# Minibinder design against RusA

The target was the crossover junction endodeoxyribonuclease RusA from Sutterellaceae, or possibly one domain of it.

Target sequence: MSFEFGFQVPGKARGAARPRFMRNGHTYIPDEDRRYRAFVQSMARKAIAGTQYTGKDALSFAVDILVCCKVPVSWTKAKKAAALRQEISPGKPDADNVAKIVLDSLNDIAWVDDSKVSILTVRKQYSDAYEGIRVWVEAEPTDRREA

Starting binder: EPRTINVFAQNRRGKVRFFVSEDDDPDGKFAPDRYRSDDYEVRVEGDRLVIKVKGQPERTFPVDEKLEVRLPLPQ

Structure prediction before any mutation:
């Protein structure tokens, strides 16, 4: 069995949108948010399918998320270099919103729900090598259960 | 023109793990220890990443926090 997996989601990273209320009292999530969540889920499932990953009976989970953003083409050569040296960090998307969309998307894939995620790290950077997010999930296995 | 691999490695909580992405598979493959292909091998040795590409000398990289390396593959 494996207690870890990782996956990448190519393309511009997105954060969770706030739910919106309709006049009838129902809530909805914008279509672009829903499509990105589905994409995150598909990439996670693809990665797991190549492994023997299990989060079953895990005591806790650690999640690492790296957000890689494209350097704006309009920036000066000096500013682009500073960004690639990590002297400038991306302002968008907001790190907490990316975390929310990733953790929500992994429900029923990496775990039943994210209540046992005890360590969560989100970092943002500019990159000319990759645009997207890189995600690591590690489960802490249990040796026994309390009855 | 030449095919390349991109290797991204991260050292978190004392463990080094990596992704390998080829030009025609940008989604990449996750590996906690080793990934072997016909043209190359990437493996973790402690806090270092070791890459051997067919026809090239073996390369060793320390992974203090993170590392990103692009290497050409043989024709």
């Amino acid at each position: 069995m494996s207690f870890e997996f990782g996956f990448q989601v190519p393309g511009k990273a997105r954060g969770a949108a706030r739910p919106r209320f309709m006049r009838n009292g129902h809530t909805y999530i914008p279509d672009e948010d829903r499509r990105y969540r589905a994409f995150v889920q598909s990439m996670a499932r693809k990665a797991i399918a190549g492994t023997q990953y299990t989060g079953k009976d895990a005591l806790s989970f650690a999640v690492d998320i790296l957000v890689c953003c494209k350097v704006p083409v309009s920036w000066t050569k000096a500013k682009k270099a500073a960004a690639l040296r990590q002297e400038i960090s991306p302002g968008k998307p907001d790190a907490d919103n990316v975390a929310k969309i990733v953790l929500d998307s992994l429900n029923d894939i990496a775990w039943v729900d994210d209540s046992k995620v005890s360590i969560l790290t989100v970092r943002k950077q500019y990159s000319d090598a990759y645009e997207g997010i890189r995600v690591w999930v590690e489960a802490e296995p249990t040796d026994r259960r309390e009855a | 023109e030449p095919r390349t691999i991109n290797v991204f490695a991260q050292n978190r909580r004392g463990k080094v793990r990596f992704f390998v992405s080829e030009d025609d598979d940008p989604d990449g493959k996750f590996a906690p220890d080793r990934y072997r292909s016909d043209d190359y091998e990437v493996r973790v040795e402690g806090d270092r990443l070791v890459i051997k590409v067919k026809g090239q000398p073996e390369r060793t990289f320390p992974v203090d926090e993170k590392l990103e390396v692009r290497l050409p593959l043989p024709q």

All structures described here, and every gain, loss or lack of change in binding, were estimated by computation rather than measured.

## The binder's first three strands

The predicted effect of the binder mutations Phe8Trp/Arg13Ile/Phe19Trp was severely detrimental. In the starting design, Phe8 and Phe19 both lay against target Arg134 and Trp136, while Arg13 formed salt bridges with target Asp64 and Glu138. The mutant could not be placed reliably on the target. Crowding by the larger rings and loss of the positive charge were both plausible causes.

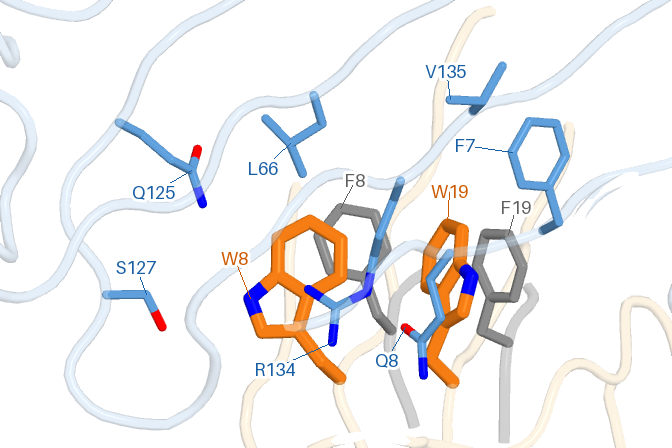
Phe19Trp and Phe8Trp near target Phe7, Gln8, Leu66 and Arg134, with old side chains gray, new ones orange and target residues blue. In every panel, a dashed line is a polar contact in that particular model; the description keeps to bonds found in a majority of the models.

Carrying Gln10Arg/Phe30Tyr/Lys66Gln, the modelled complex appeared more stable than the starting one. Tyr30 kept the ring's contacts with target Phe5, Gly6 and Trp136, and added a hydrogen bond to target Glu4. Gln66 preserved a hydrogen bond to target Gln125 while removing a positive charge beside target Arg123. Arg10 stayed against target Trp136 but gave up the hydrogen bond to Arg123. The added bond and reduced repulsion may both have helped, and this mutant became the parent sequence.

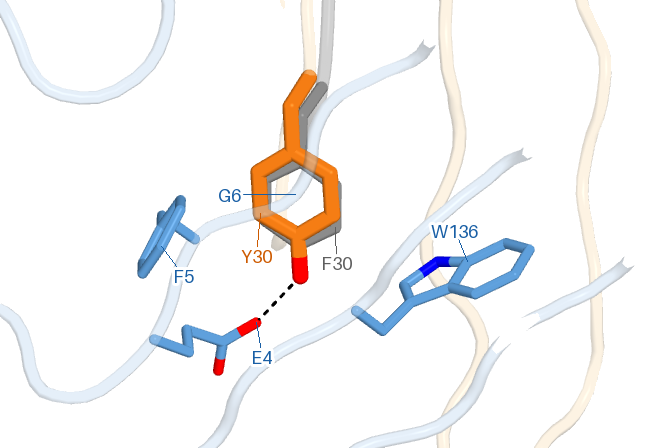
Phe30Tyr beside target Glu4, Phe5, Gly6 and Trp136.

For the Lys15Pro/Phe19Ile mutant, predicted binding deteriorated sharply. Position 15 lost its salt bridge to target Glu138, and Ile19 no longer reached target Gly6. Proline also lacks the backbone NH used in strand pairing, so it may have disturbed the binder's second strand.

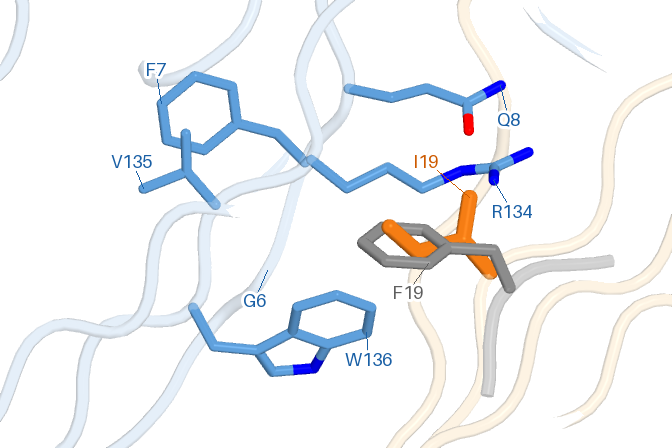
Phe19Ile beside target Gly6, Phe7, Gln8 and Trp136.

The computed effect of Arg13Ile/Tyr30Lys/Pro32His was strongly unfavorable. Ile13 could not pair with target Asp64 and Glu138, and His32 lost proline's contact with target Glu4. The binder shifted, and Lys30 met target Ala47 instead of the surface that tyrosine had covered. Charge pairing and ring packing were lost together, so neither could be blamed alone.

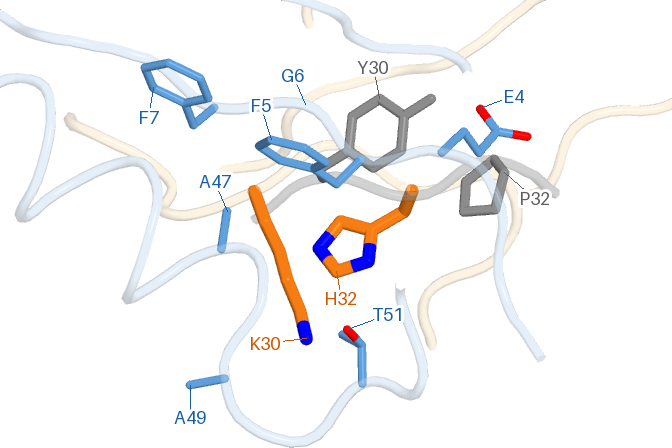
Tyr30Lys and Pro32His with target Glu4, Phe5, Gly6 and Ala47.

With Lys15Tyr/Asp27Ser/Glu68Phe, the predicted complex looked far less stable than that of the parent sequence. Tyr15 lost the salt bridge to target Glu138. Ser27 still touched target Lys46, but lacked aspartate's charge pairing with it, as well as the contact with target Met43 and the backbone hydrogen bond to target Gln8. Phe68 settled against target Arg134, which apparently did not compensate, and the binder again moved.

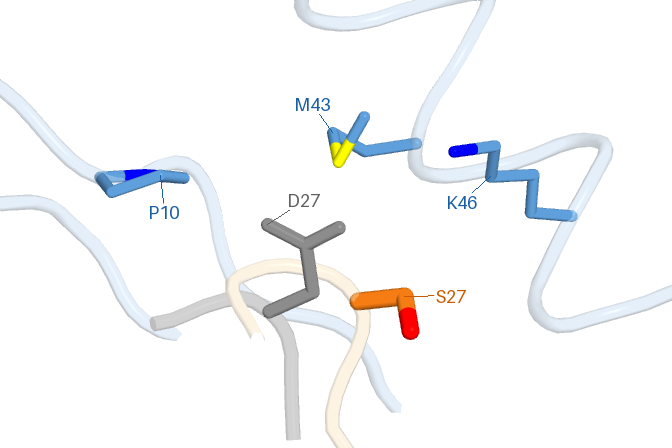
Asp27Ser near target Pro10, Met43 and Lys46.

For Arg10Ile/Phe19Leu, binding was expected to weaken greatly. Ile10 remained against target Trp136, and Leu19 traded a contact with target Gln8 for one with Arg134. Binder residues 26 and 27 lost their backbone hydrogen bonds to the target. These changes only partly explained so large a drop, though leucine may have fitted the strand surface less well than a flat ring.

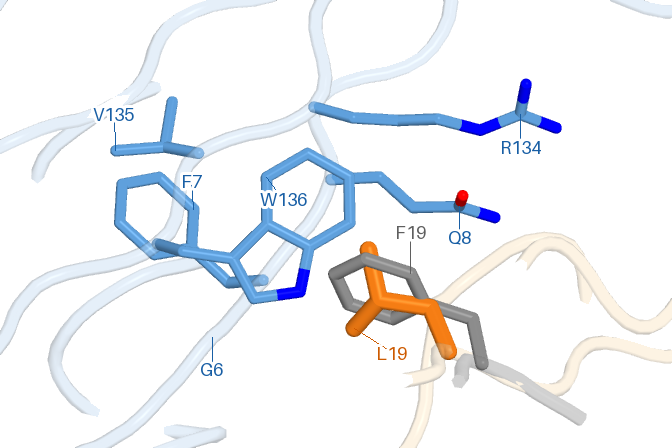
Phe19Leu beside target Gly6, Phe7, Arg134 and Trp136.

## The surface around target Asp64 and Trp136

The modelled effect of Phe8Arg/Arg12Ile/Phe19Asp was highly detrimental. Arg8 made hydrogen bonds to target Gln8 and Arg134, but left target Leu66 and Trp136 and brought a like charge close to Arg134. Asp19 exchanged its broad packing for a salt bridge to that same arginine. Ile12 kept its packing on target Asp64 and Trp136 but lost its salt bridges. New polar bonds seemed a poor substitute for two aromatic rings.

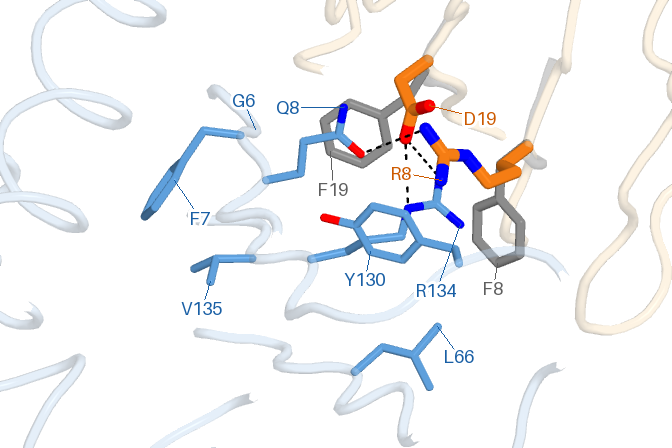
Phe19Asp and Phe8Arg among target Gln8, Leu66, Tyr130 and Arg134.

Carrying Arg12Val/Asp27Gly, the computed complex appeared more stable than that of the parent sequence. Val12 rested on target Asp64 and Trp136 without arginine's salt bridges to Asp64 and Glu138. Gly27 kept the backbone hydrogen bond to target Gln8 but let go of target Met43 and Lys46. Nearby, binder Arg13 gained packing on Asp64, Arg17 on Trp136, and Ser21 formed a hydrogen bond to Gln8. The smaller residues may have let their neighbors settle more closely, and both mutations were carried into the new parent sequence.

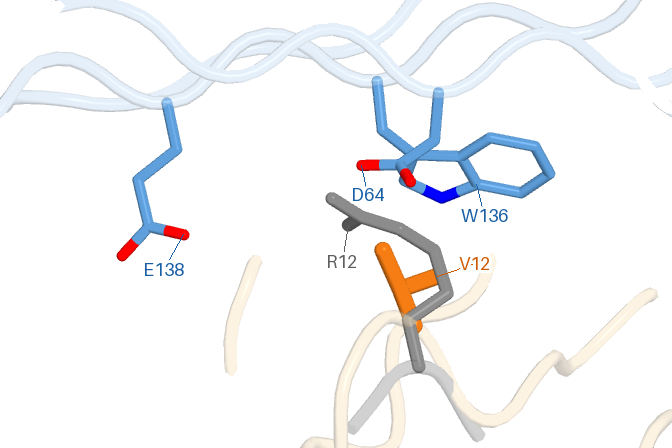
Arg12Val beside target Asp64, Trp136 and Glu138.

For Val20Ala/Ile51Val/Pro72Leu, predicted binding persisted essentially unchanged. None of these positions made lasting contact with the target before or after, which probably explained the tolerance. The parent sequence was retained.

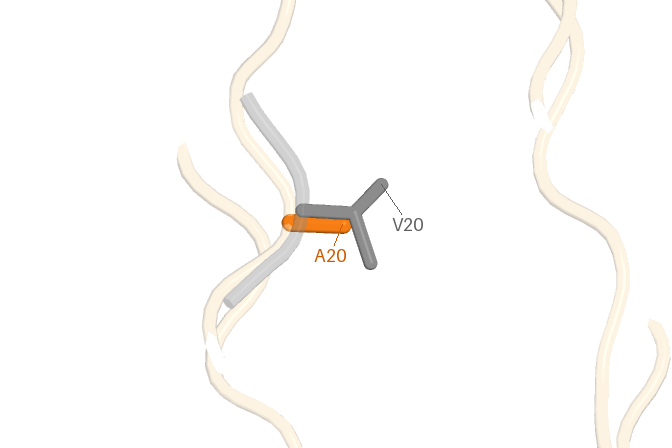
Val20Ala, with no target residue close enough to be shown.

The predicted effect of Phe19Ile/Tyr30Leu was very unfavorable. Ile19 touched the same target residues as phenylalanine, but Leu30 lost target Trp136 and the hydrogen bond to target Glu4. Binder Val12 also came away from Trp136. Keeping both positions hydrophobic was not enough, which suggested that ring shape mattered at one or both.

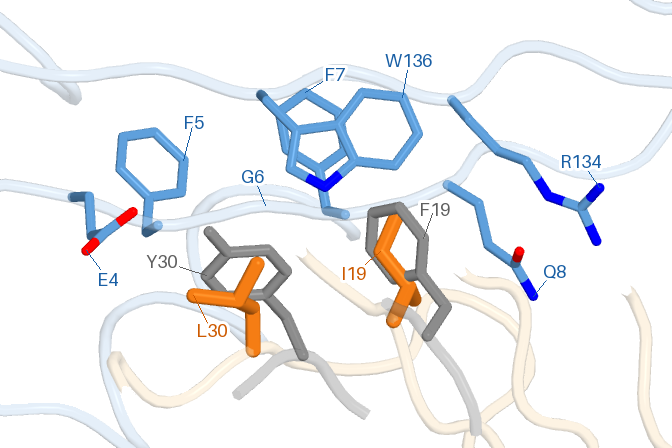
Phe19Ile and Tyr30Leu over target Glu4, Gly6, Phe7 and Trp136.

With Arg13Asn/Phe19Asn, the modelled complex appeared much less stable than that of the parent sequence. Asn13, short and uncharged, no longer engaged target Asp64 or Glu138. Asn19 touched only target Gln8, abandoning Gly6, Phe7, Arg134 and Trp136. Binder Arg10 picked up a salt bridge to Asp64, evidently without making up the loss.

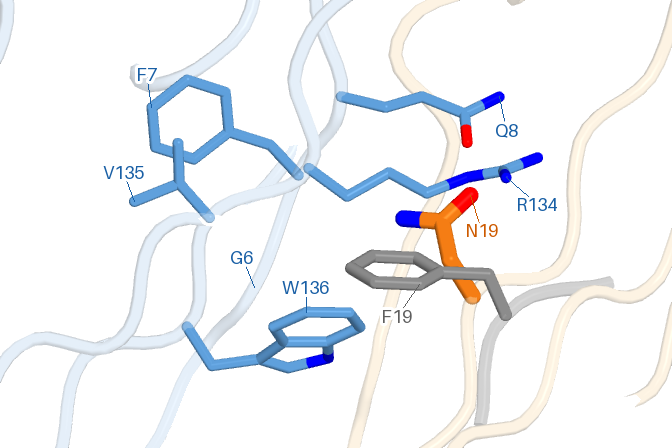
Phe19Asn near target Gly6, Phe7, Gln8 and Trp136.

For Phe8Leu/Lys15Met/Arg17Gln, computed binding deteriorated severely. The mutations removed the ring lying on target Leu66, Arg134 and Trp136, along with the charges paired with target Glu138 and Glu4. No dependable bound arrangement emerged, so the new contacts and each mutation's share of the damage remained unknown.

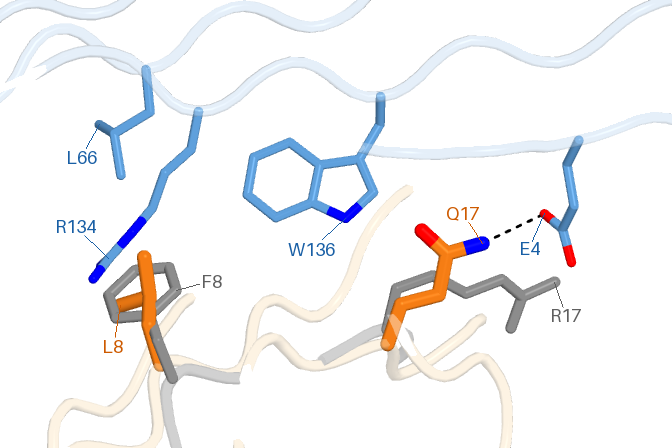
Phe8Leu and Arg17Gln with target Glu4, Leu66, Arg134 and Trp136.

The effect of Phe8Gly/Tyr30Leu/Glu65Ala on predicted binding was detrimental. Gly8 only grazed target Arg134, Leu30 retained just target Phe5, and Ala65 lost a marginal contact with target Arg123. Binder Asn6 made new contacts with target Ala129, Tyr130 and Arg134. These may explain why the drop was smaller than for other mutants lacking Phe8 or Tyr30.

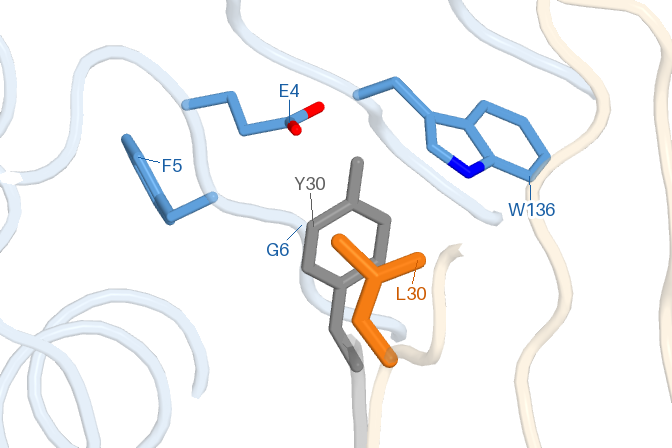
Tyr30Leu beside target Glu4, Phe5, Gly6 and Trp136.

## The loops and rim of the interface

Carrying Glu65Asp/Leu71Phe, the predicted complex appeared about as stable as that of the parent sequence, which was kept. Asp65 turned a glancing contact with target Arg123 into a salt bridge, while position 71 stayed clear of the target. However, binder Arg10 now lay close to the like charge of Arg123, and binder Glu68 lost its salt bridge to target Arg134. The gains and losses may have cancelled.

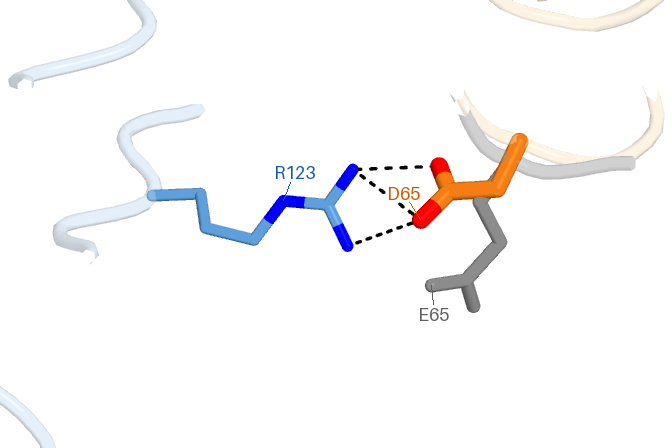
Glu65Asp beside target Arg123.

For Pro32Asp/Glu65Asp, modelled binding stayed much the same, and neither mutation was adopted. Asp65 again paired with target Arg123. Asp32 maintained proline's contact with target Glu4 but placed a negative charge beside it, and binder Lys15 lost its salt bridge to target Glu138. That bridge therefore did not seem indispensable.

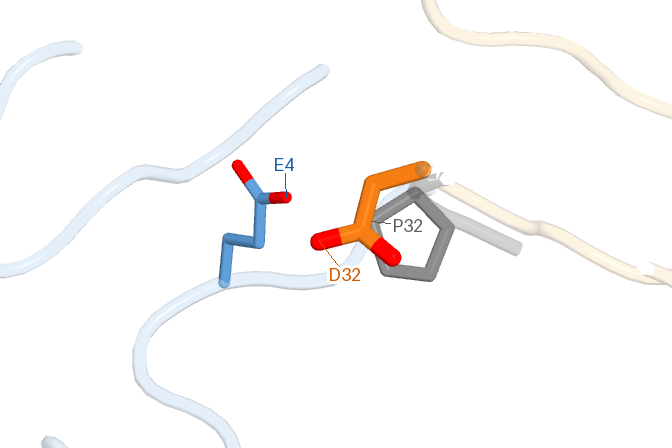
Pro32Asp beside target Glu4.

The computed effect of Pro26Ser/Tyr30Glu/Gln66Glu was strongly detrimental. Position 26 remained at the fringe near target Pro10, and Glu66 kept the hydrogen bond to target Gln125. Glu30 touched only target Gly6, losing Glu4, Phe5 and Trp136. Replacing a ring with an acid near Glu4 was the likeliest cause, though it was not tested alone.

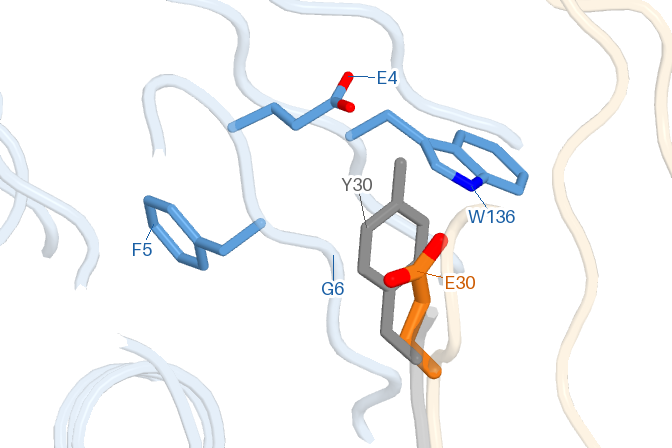
Tyr30Glu near target Glu4, Phe5, Gly6 and Trp136.

With Gly27Ser/Pro32Ser/Glu65Trp, the modelled complex looked roughly as stable as that of the parent sequence, which stayed in place. Ser27 preserved the backbone hydrogen bond to target Gln8, Ser32 replaced packing on target Glu4 with a hydrogen bond, and Trp65 lay against target Gln86 and Arg123. Binder Ser21 and Asp25 lost their bonds to target Gln8 and Lys46, respectively. These loops seemed able to exchange contacts with little net effect.

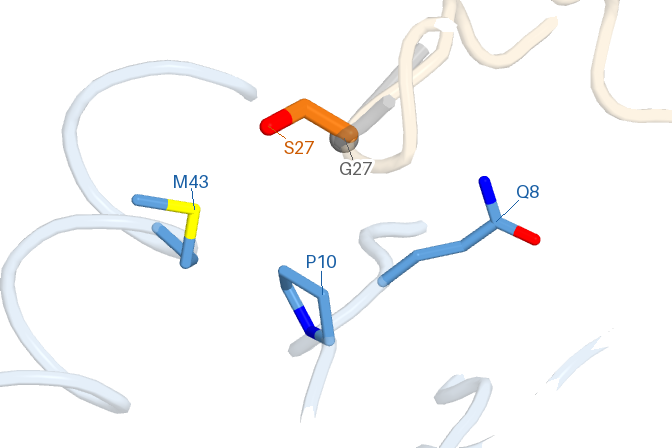
Gly27Ser near target Gln8, Pro10 and Met43.

For Gly27Lys/Pro32Asp/Glu68Leu, predicted binding fell steeply, and no trustworthy placement on the target was found. Asp32 had been tolerated earlier, which cast suspicion on the other two mutations. Lys27 may have been repelled by target Lys46, while Leu68 could not form glutamate's salt bridge to target Arg134.

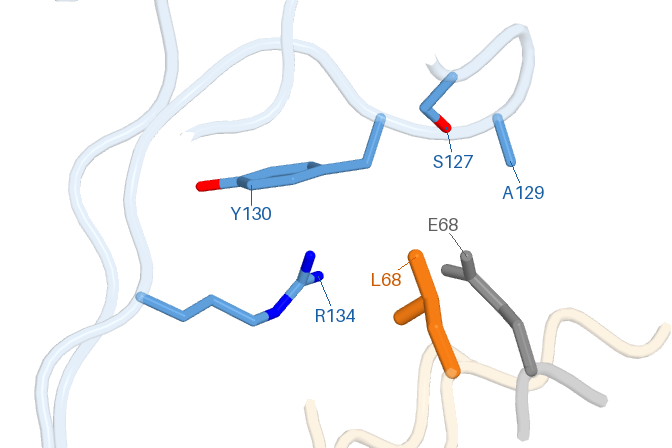
Glu68Leu near target Ser127, Ala129, Tyr130 and Arg134.

The predicted effect of Arg13Thr/Glu65Asp/Gln66Asn was severely unfavorable. Asn66 kept the hydrogen bond to target Gln125, and Asp65 formed the salt bridge to target Arg123 seen in two neutral mutants. Thr13, however, lost both target Asp64 and Glu138, and neighboring Val12 lost its packing on Asp64 and Trp136. Removal of Arg13 was thus the most plausible explanation.

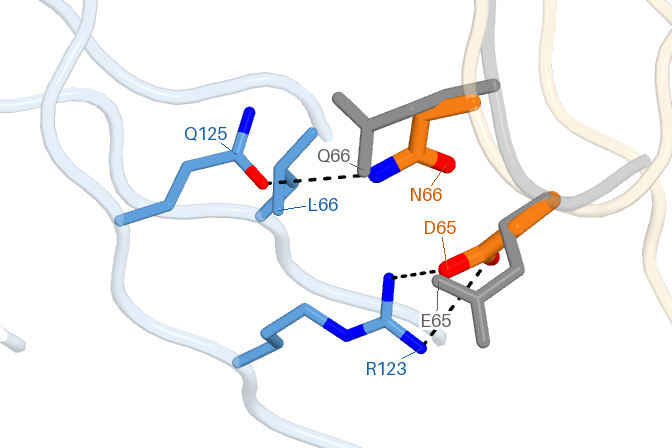
Gln66Asn and Glu65Asp beside target Leu66, Arg123 and Gln125.

## The interface as a whole

The best design carried Gln10Arg/Arg12Val/Asp27Gly/Phe30Tyr/Lys66Gln. It was predicted to bind far better than the starting design, and its interface was modelled with confidence.

Final binder: EPRTINVFARNVRGKVRFFVSEDDDPGGKYAPDRYRSDDYEVRVEGDRLVIKVKGQPERTFPVDEQLEVRLPLPQ

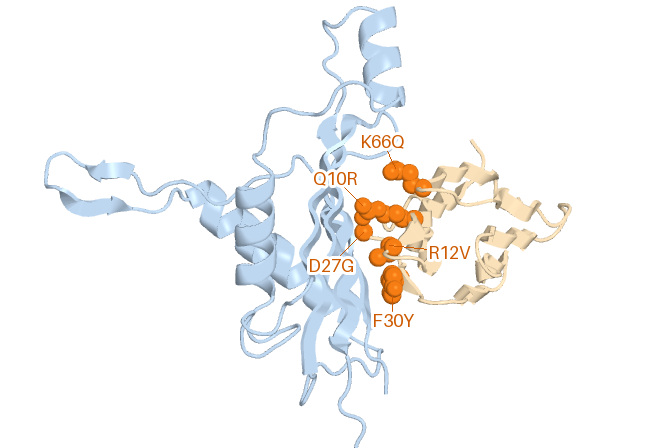
The whole final complex, with the target pale blue, the binder pale orange and side chains that differ from the start as orange spheres.

The predictions favored aromatic rings at binder positions 8, 19 and 30, covering target Trp136, Leu66, Arg134 and the strand from Glu4 to Gln8. Phenylalanine suited 8 and 19, while tyrosine at 30 also offered a hydrogen bond to Glu4. Every mutant that put an aliphatic, polar or charged residue at these sites fared worse, as did the one with tryptophan at 8 and 19, although other mutations always accompanied these changes.

Beside the rings, the predictions favored positive side chains facing the target's acids. The strongest case was binder Arg13 against Asp64 and Glu138, with Lys15 and Arg17 in supporting roles. The best design also had Arg10 and a compact Val12 on target Trp136, a small residue at 27 whose backbone bonded to target Gln8, and a neutral Gln66 bonded to target Gln125.

Binder positions 32 and 65 tolerated several substitutions, and mutations away from the interface brought no predicted gain. The predictions argued chiefly against giving up the three rings or Arg13, and more tentatively against a positive side chain at 27 or 66 or a hydrophobic one at 68.